The target is the bacterial divalent-cation tolerance protein CutA: MAAPLPWLVVTTVGSREQAQQLARTIVHLQLAACAQIEAIESIYRWRGEVLEGSEFRVLFKTQPARYAQIEAAIRQHHPYELPAIHALATCAADPAYAAWVTENSAGKGDHVPTGDLL

The starting binder is a nanobody: QVQLVESGGGLVQAGGSLRLSCAASGLTLGDYSVGWFRQAPGKEREFVAAIRFYDSITYADSVKGRFTISRDNSKNTQYLQMNSLKPEDTAVYYCAAISHPRRSLIEDADYWGQGTQVTVSS

In silico complex, binder last:
């Protein structure tokens, strides 16, 4: 039985420290097997203007079954007033890597203590 | 000039209710992400609830199910209905507003109110 193809769940925050904190929280909850952080520059529209900023993108490697849970957890812990959160499906993956992602994104939502998300 | 003015605080017994108001002048609340924070003596200011952009509502875990946030655009006022109050809810309550979508209310708010005291006796 082959593991499902992984999804990449993507979000963006304003500092490396925010990215690290969010990444640690999500991986600790087993909602993603891995989080990768990269510095980016953004140009975007807001209220009729074009704005610019430096940000940090976080790429979570997870199974498709976790998307609703990881989205909710990211939104709960996100520092932005309007966070970007979306998923990218993969069309192919190395089977051993996909298995590792599935095993490490099984979720702990059924026993995650309120207030102990360190 | 922009002003946020909190009101509705006071002394209440545990289990009771209060309704806080944040009235704005010089800005339209519906164009901002607007939230409530609280600070007890000797503690850091903490998030309570917000109506964010596109009317996304969030609550701190400690107040979910007990507090309800709402906005009346005709009065340019945001409300925090606080039910089932506990002594732990004792704090000065502040409203804050921010216009930028990729910033944080607590760290980067454009405006803060002066605060209103809520005291919950056991």
């Amino acid at each position: 039985m082959a593991a499902p193809l992984p999804w990449l769940v993507v979000t963006t925050v304003g500092s490396r420290e925010q990215a690290q904190q969010l990444a640690r929280t999500i991986v600790h909850l087993q909602l993603a097997a891995c989080a990768q952080i990269e510095a980016i520059e953004s140009i975007y529209r807001w209220r009729g203007e074009v704005l610019e900023g430096s940000e940090f993108r976080v790429l979570f490697k997870t199974q498709p079954a976790r998307y609703a849970q990881i989205e909710a957890a990211i939104r709960q812990h996100h520092p932005y007033e309007l966070p970007a959160i979306h998923a990218l499906a993969t069309c192919a993956a190395d089977p051993a890597y996909a298995a590792w992602v599935t095993e490490n994104s099984a979720g702990k939502g059924d026993h995650v203590p309120t207030g102990d998300l360190l | 000039q922009v002003q946020l003015v909190e009101s509705g605080g006071g002394l209440v017994q545990a289990g009771g209710s209060l309704r806080l108001s944040c009235a704005a002048s010089g800005l339209t609340l519906g164009d901002y992400s607007v939230g409530w924070f609280r600070q007890a003596p000797g503690k850091e200011r903490e998030f309570v609830a917000a109506i964010r952009f596109y009317d996304s509502i969030t609550y701190a875990d400690s107040v979910k199910g007990r507090f309800t946030i709402s906005r009346d655009n005709s009065k340019n006022t945001q409300y925090l209905q606080m039910n089932s109050l506990k002594p732990e809810d004792t704090a000065v309550y502040y409203c804050a507003a921010i216009s930028h979508p990729r910033r944080s209310l607590i760290e980067d708010a454009d405006y803060w109110g002066q605060g209103t005291q809520v005291t919950v006796s056991s």

Residues are numbered sequentially along each chain, not by an antibody scheme. The site on CutA combines strand residues Y44, W46 and E55 with loop residues R47 and P79 to P83, offering aromatic surfaces, charges and exposed backbone. All three of the nanobody's binding loops, CDR1, CDR2 and CDR3, converge on target E81. The structures and effects on binding described here are a prediction model's presumably reasonable guesses, not measurements.

## Step 1: G30S and D55G

Neither G30 in CDR1 nor D55 in CDR2 has a steady contact with the target. With both replaced, the prediction is about level, and the starting design remains the running best. S30 only grazes target R47, and G55 stays out of contact. A hydrogen bond from framework D61 to target Q76 disappears at no evident cost.

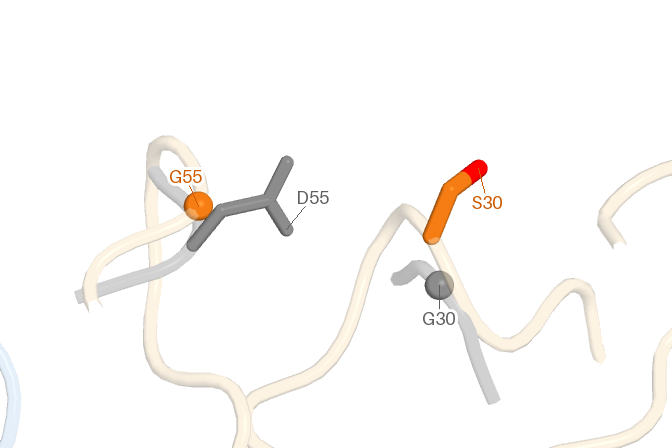
G30S and D55G, with no target residue near enough to draw; close-ups show old side chains in gray, new ones in orange and target residues in blue. These views use one predicted model apiece and draw its polar contacts as dashes; only those that persist from model to model count as bonds in the text.

## Step 2: D31E and R52K

D31 in CDR1 makes a backbone hydrogen bond to target R47, while R52 in CDR2 forms a salt bridge with target E81. These charge-preserving replacements leave binding about as likely, by the model, and are not kept. E31 retains the backbone bond. K52 touches E81 without the salt bridge, suggesting that this bridge is dispensable.

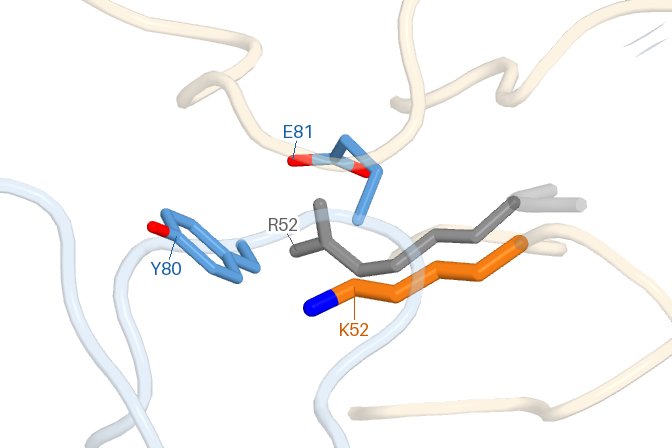
R52K beside target Y80 and E81.

## Step 3: S99I and R102W

In CDR3, S99 makes a backbone hydrogen bond to target W46, and R102 lies against target Y44 and Y80 while pairing with E55. The variant comes out far behind in the prediction and is dropped. The model cannot place it reliably. Tryptophan cannot supply the salt bridge, a plausible cost, but S99I may also contribute.

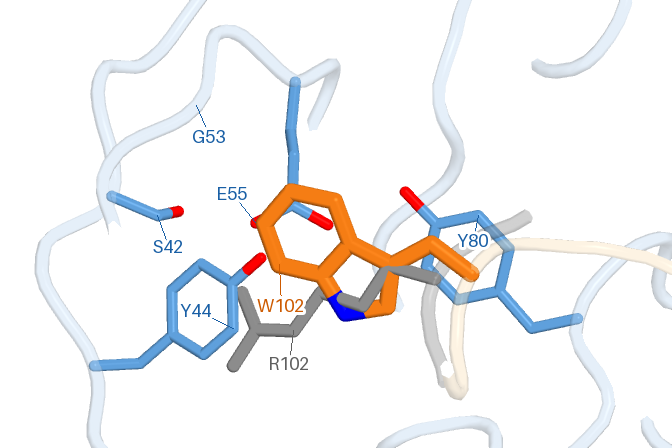
R102W among target Y44, E55 and Y80.

## Step 4: S33R and S99I

The same replacement of S99, beside target W46, now accompanies one at S33, a CDR1 residue hydrogen-bonded to target E81. By the model, this design is far less likely to bind, and it has no dependable position on CutA. Arginine complements glutamate in charge but may be too long for the space serine occupies. S99I again clouds the interpretation.

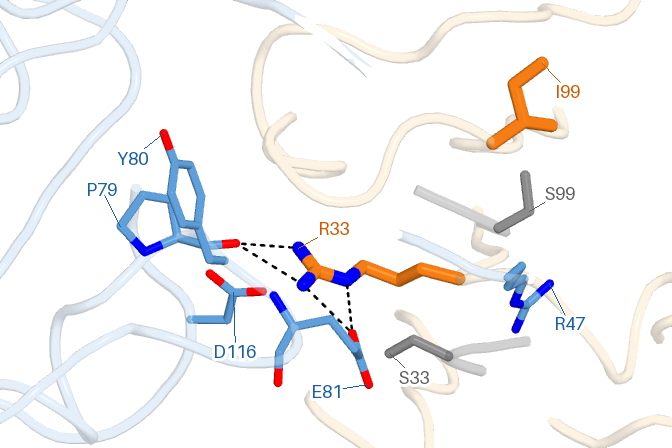
S33R and S99I with target R47, P79, Y80 and E81.

## Step 5: R52I, Y54R and P101A

In CDR2, R52 pairs with target E81 and Y54 rests on target L82. P101 in CDR3 touches target W46 and L82, and bonds backbone to backbone with E81 and L82. The prediction puts the variant far behind, with no clear binding arrangement. Losing proline's rigidity could loosen CDR3, though a charge pair and an aromatic contact are removed too.

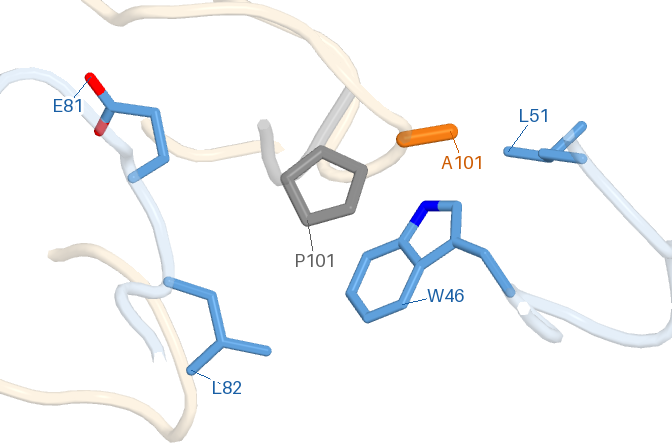
P101A, laid onto the earlier pose, with target W46, L51, E81 and L82.

## Step 6: H100F and L105S

H100 in CDR3 hydrogen-bonds to target Y44, and nearby L105 meets target E81 through both packing and a backbone hydrogen bond. Binding becomes far less likely, by the model, so the starting design still stands. No trustworthy complex emerges. Phenylalanine's lack of a polar group, serine's smaller packing surface, or both may be responsible.

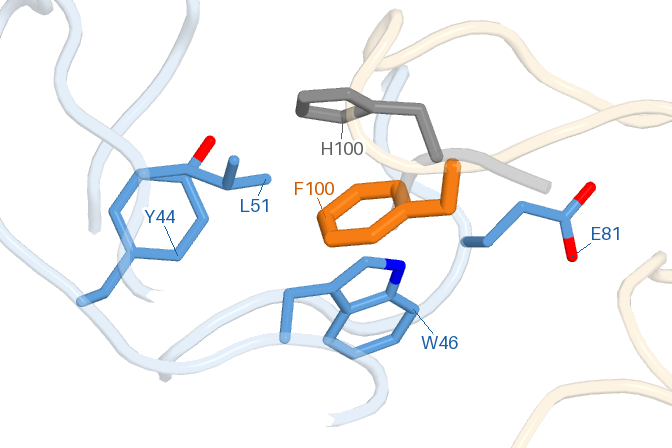
H100F near target Y44, W46, L51 and E81.

## Step 7: S56R and R102K

S56 in CDR2 has no steady partner, whereas R102 contacts target Y44, E55 and Y80. This pair comes out ahead in the prediction and becomes the running best. K102 preserves the packing and the E55 salt bridge, as suits another long, positive side chain. R56 reaches target R75, and the framework bond to target Q76 is lost. The added packing may outweigh repulsion between the two arginines, but neither replacement is tested alone.

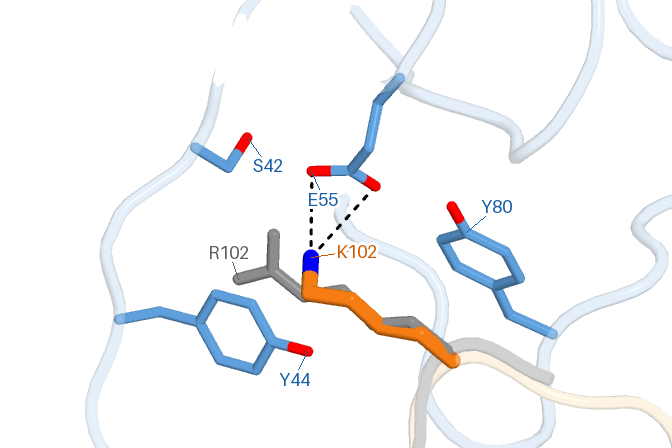
R102K with target S42, Y44, E55 and Y80.

## Step 8: F53V, I98N and P101R

F53 in CDR2 lies against target W46, E81 and L82. In CDR3, I98 touches target E81, and P101 bonds to the backbone of that same target loop. The design falls far behind the running best in the prediction. The nanobody shifts: R101 pairs with target E49 and R56 with target E81, while N98 loses contact, S33 leaves E81 and D31 loses its bond to target R47. New salt bridges apparently cannot make up for the original fit.

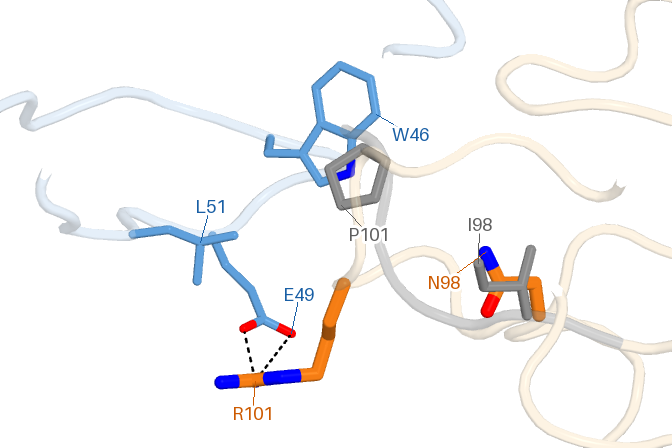
P101R and I98N with target W46, E49 and L51, the old binder laid onto the new pose.

## Step 9: F53Y, I98A and P101Y

The same three residues, gathered around target W46, E81 and L82, receive different replacements. The model rates the result far less likely to bind. Y53 keeps its partners, A98 loses contact, and Y101 spreads across target Y44, W46, Y80 and L82. However, the backbone bonds from binder position 101 to target L82 and from binder R103 to target E81 vanish. Backbone pairing may matter more here than added aromatic packing.

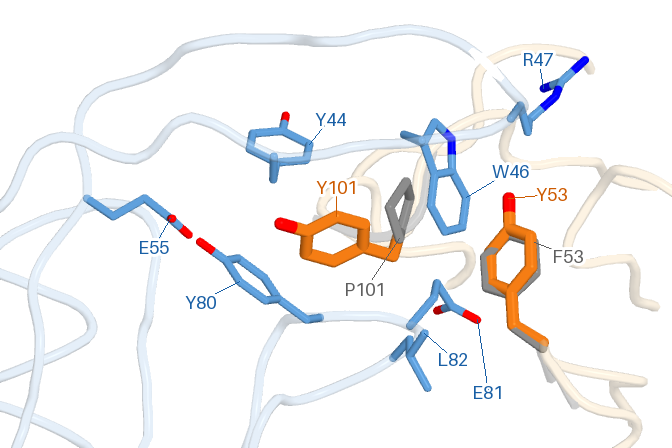
P101Y and F53Y with target Y44, W46, Y80, E81 and L82.

## Step 10: Y54F, I98V and P101T

Y54 touches target L82, I98 touches target E81, and P101 bonds to both. In the prediction this combination lands far behind, without a reliable placement. The first two replacements remove only a hydroxyl and a methyl group, so suspicion falls on the loss of proline, although it is not isolated.

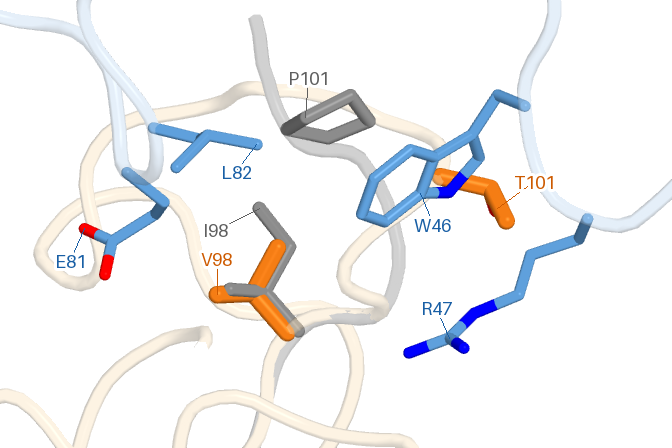
P101T and I98V, laid onto the earlier pose, with target W46, R47, E81 and L82.

## Step 11: D31Q, S33K and P101V

D31 and S33 link CDR1 to target R47 and E81, respectively, while P101 sits against target W46 and L82. The variant is much less likely to bind, by the model, which settles on no convincing complex. Valine is hydrophobic but lacks proline's backbone constraint, and lysine may crowd position 33, as proposed for arginine.

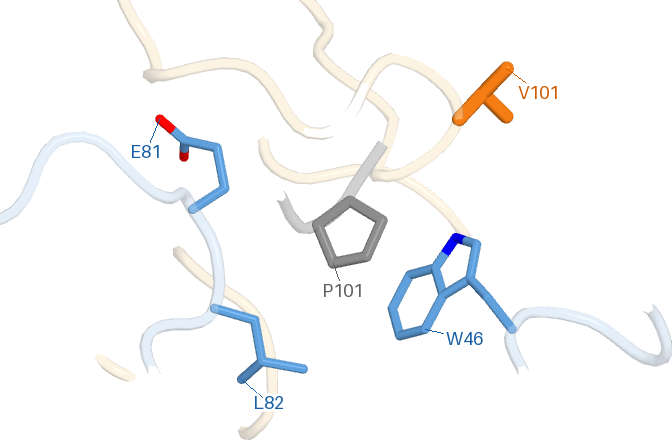
P101V, laid onto the earlier pose, beside target W46, E81 and L82.

## Step 12: R56E, P101H and R103N

R56 lies beside target R75, and both P101 and R103 pair their backbones with target E81. These replacements come out far behind in the prediction, leaving the step 7 design in place. There are no reliable contacts to read. Glutamate might be expected to suit R75, but any benefit is perhaps overwhelmed by disturbing CDR3.

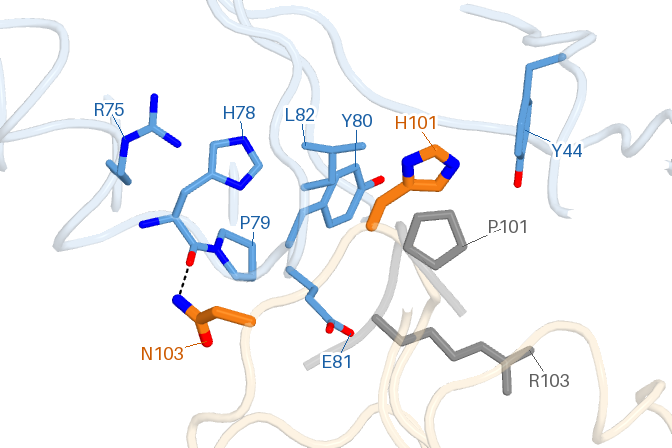
P101H and R103N with target Y44, R75, Y80, E81 and L82.

## Step 13: F53P, S99F and H100N

F53 contacts target W46, E81 and L82, and S99 makes its backbone bond to W46. In the running best, H100 only brushes target Y44, W46, L51 and E81. By the model the new design is more likely to bind, and all three replacements are carried forward.

P53 keeps the same partners, and N100 hydrogen-bonds to target Y44. F99 retains the backbone bond while adding packing against target W46, R47 and E49. Elsewhere, D31 trades its bond to R47 for packing, R56 leaves target R75, and P101 no longer packs against target L82. The broad ring at 99 is an appealing explanation, but the polar contact at 100 or a stiffer CDR2 could share the credit.

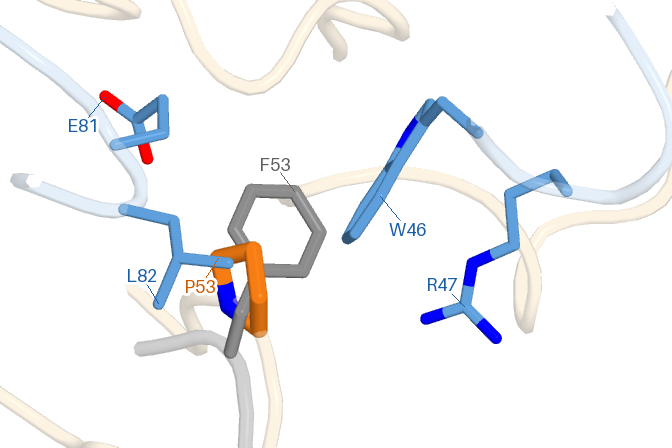
F53P with target W46, R47, E81 and L82.

## Step 14: Y54S and F99L

Y54 covers target L82, and F99 spans target W46, R47 and E49. Replacing both rings puts the design far behind in the prediction, with its position on CutA unresolved. Serine offers little hydrophobic surface, and leucine may not reproduce phenylalanine's flat face. Either loss could matter.

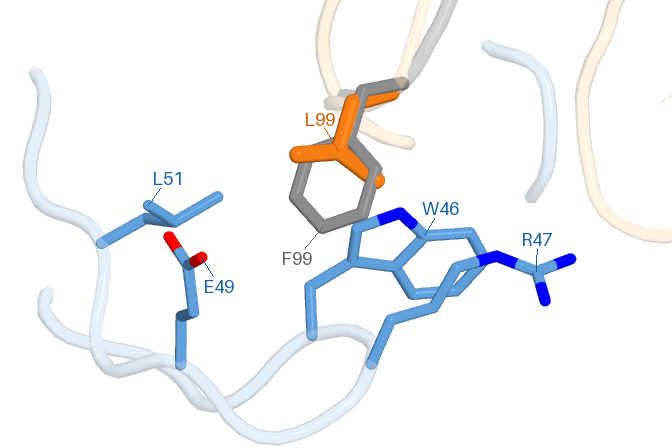
F99L near target W46, R47, E49 and L51.

## Step 15: D31Y and R103D

D31 rests against target R47, and R103 shares a backbone hydrogen bond with target E81. The model finds binding far less likely and gives no dependable structure for the complex. Even a backbone contact can depend on its side chain: aspartate near E81 may be repelled or may reshape the loop. The bulk of Y31 is another possible cause.

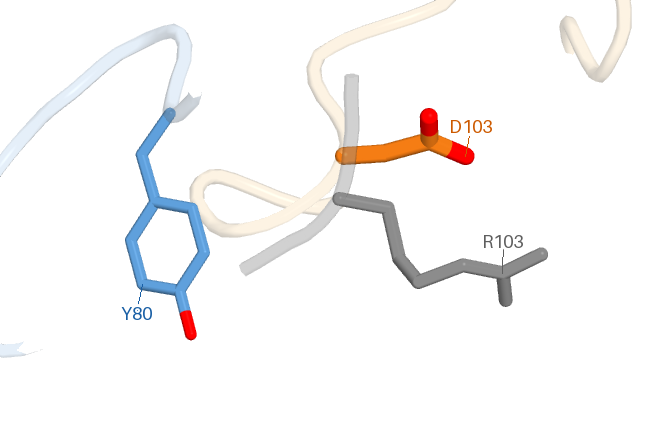
R103D beside target Y80.

## Step 16: D31E and I106Q

D31 touches target R47, whereas I106 in CDR3 has no lasting contact. The prediction is essentially unchanged, and so the running best stays. E31 still meets R47, and Q106 just skims target E81. As in step 2, position 31 seems to accept either acidic residue.

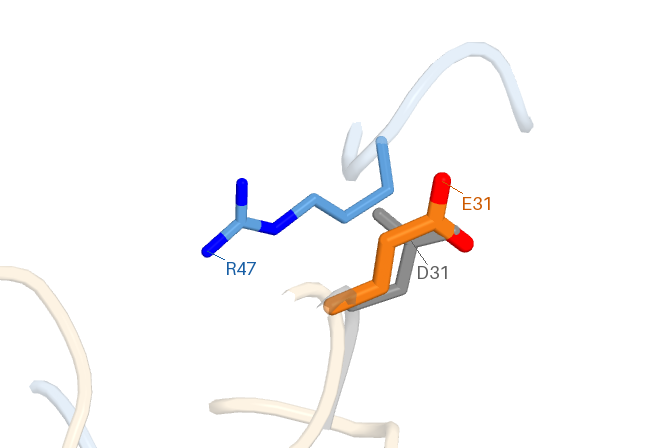
D31E beside target R47.

## Step 17: P53F, R56Y and I106E

P53 touches target W46, E81 and L82, R56 now hydrogen-bonds to the backbone of E81, and I106 has no steady partner. This variant comes out behind in the prediction and is not kept. F53 contacts the same three residues, but Y56 lies against target R75 without the E81 bond, and F99 loses target E49. E106 also brings negative charge close to E81. Both lost contacts and repulsion are plausible costs.

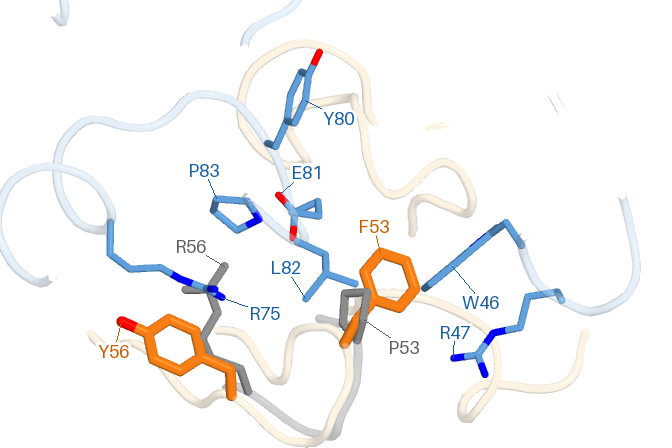
P53F and R56Y with target W46, R75, E81 and L82.

## Step 18: P53A, I57L and I106T

Of these residues, only P53 steadily touches the target, at W46, E81 and L82; I57 in CDR2 and I106 do not. The replacements make binding far less likely, by the model. A53 reaches only W46, R56 loses its bond to E81, and L57 and T106 remain out of contact. D31 gains a salt bridge to target R47 and Y54 meets target W46, apparently too little to offset CDR2's reduced contact with the target loop.

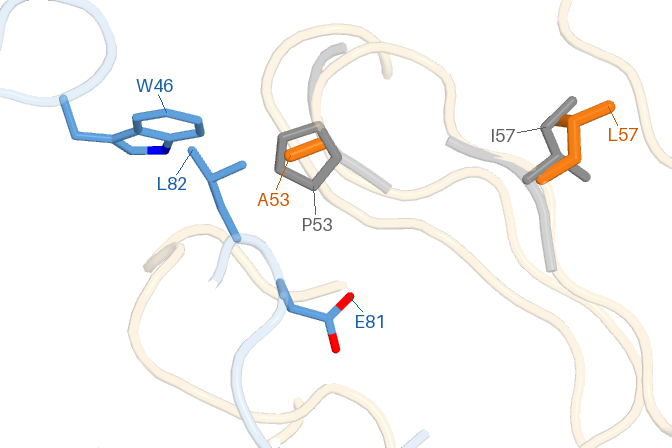
P53A and I57L with target W46, E81 and L82.

## The resulting design

The best design overall comes from step 13 and carries F53P, S56R, S99F, H100N and R102K: QVQLVESGGGLVQAGGSLRLSCAASGLTLGDYSVGWFRQAPGKEREFVAAIRPYDRITYADSVKGRFTISRDNSKNTQYLQMNSLKPEDTAVYYCAAIFNPKRSLIEDADYWGQGTQVTVSS

It comes out far ahead of the start in the prediction, although the model is only moderately confident of its interface.

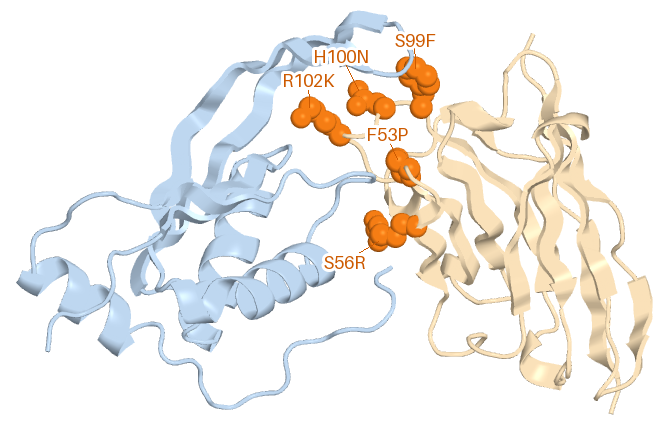
The final complex, with the target pale blue, the binder pale orange and side chains that differ from the start as orange spheres.

The predictions favor a binder that surrounds target E81 and pairs with the backbone of its loop. Binder P101, R103 and L105 supply backbone hydrogen bonds there, supported by a small, polar S33, a positive R52, a hydrophobic I98 and a long R56 that reaches the target backbone. Proline or phenylalanine at binder position 53 spans target W46, E81 and L82, with aromatic Y54 alongside. Toward the target's strands, the favored combination is an aromatic ring at 99 against W46, a hydrogen-bonding side chain at 100 for Y44, and a long, positive one at 102 for E55.

The predictions argue most consistently against replacing binder P101, since every variant that does so falls far behind. They also disfavor designs with long, positive residues at 33, branched aliphatic ones at 99, alanine or valine at 53, tryptophan at 102, or new negative charge near target E81. Because all replacements come in groups, each of these preferences remains an inference.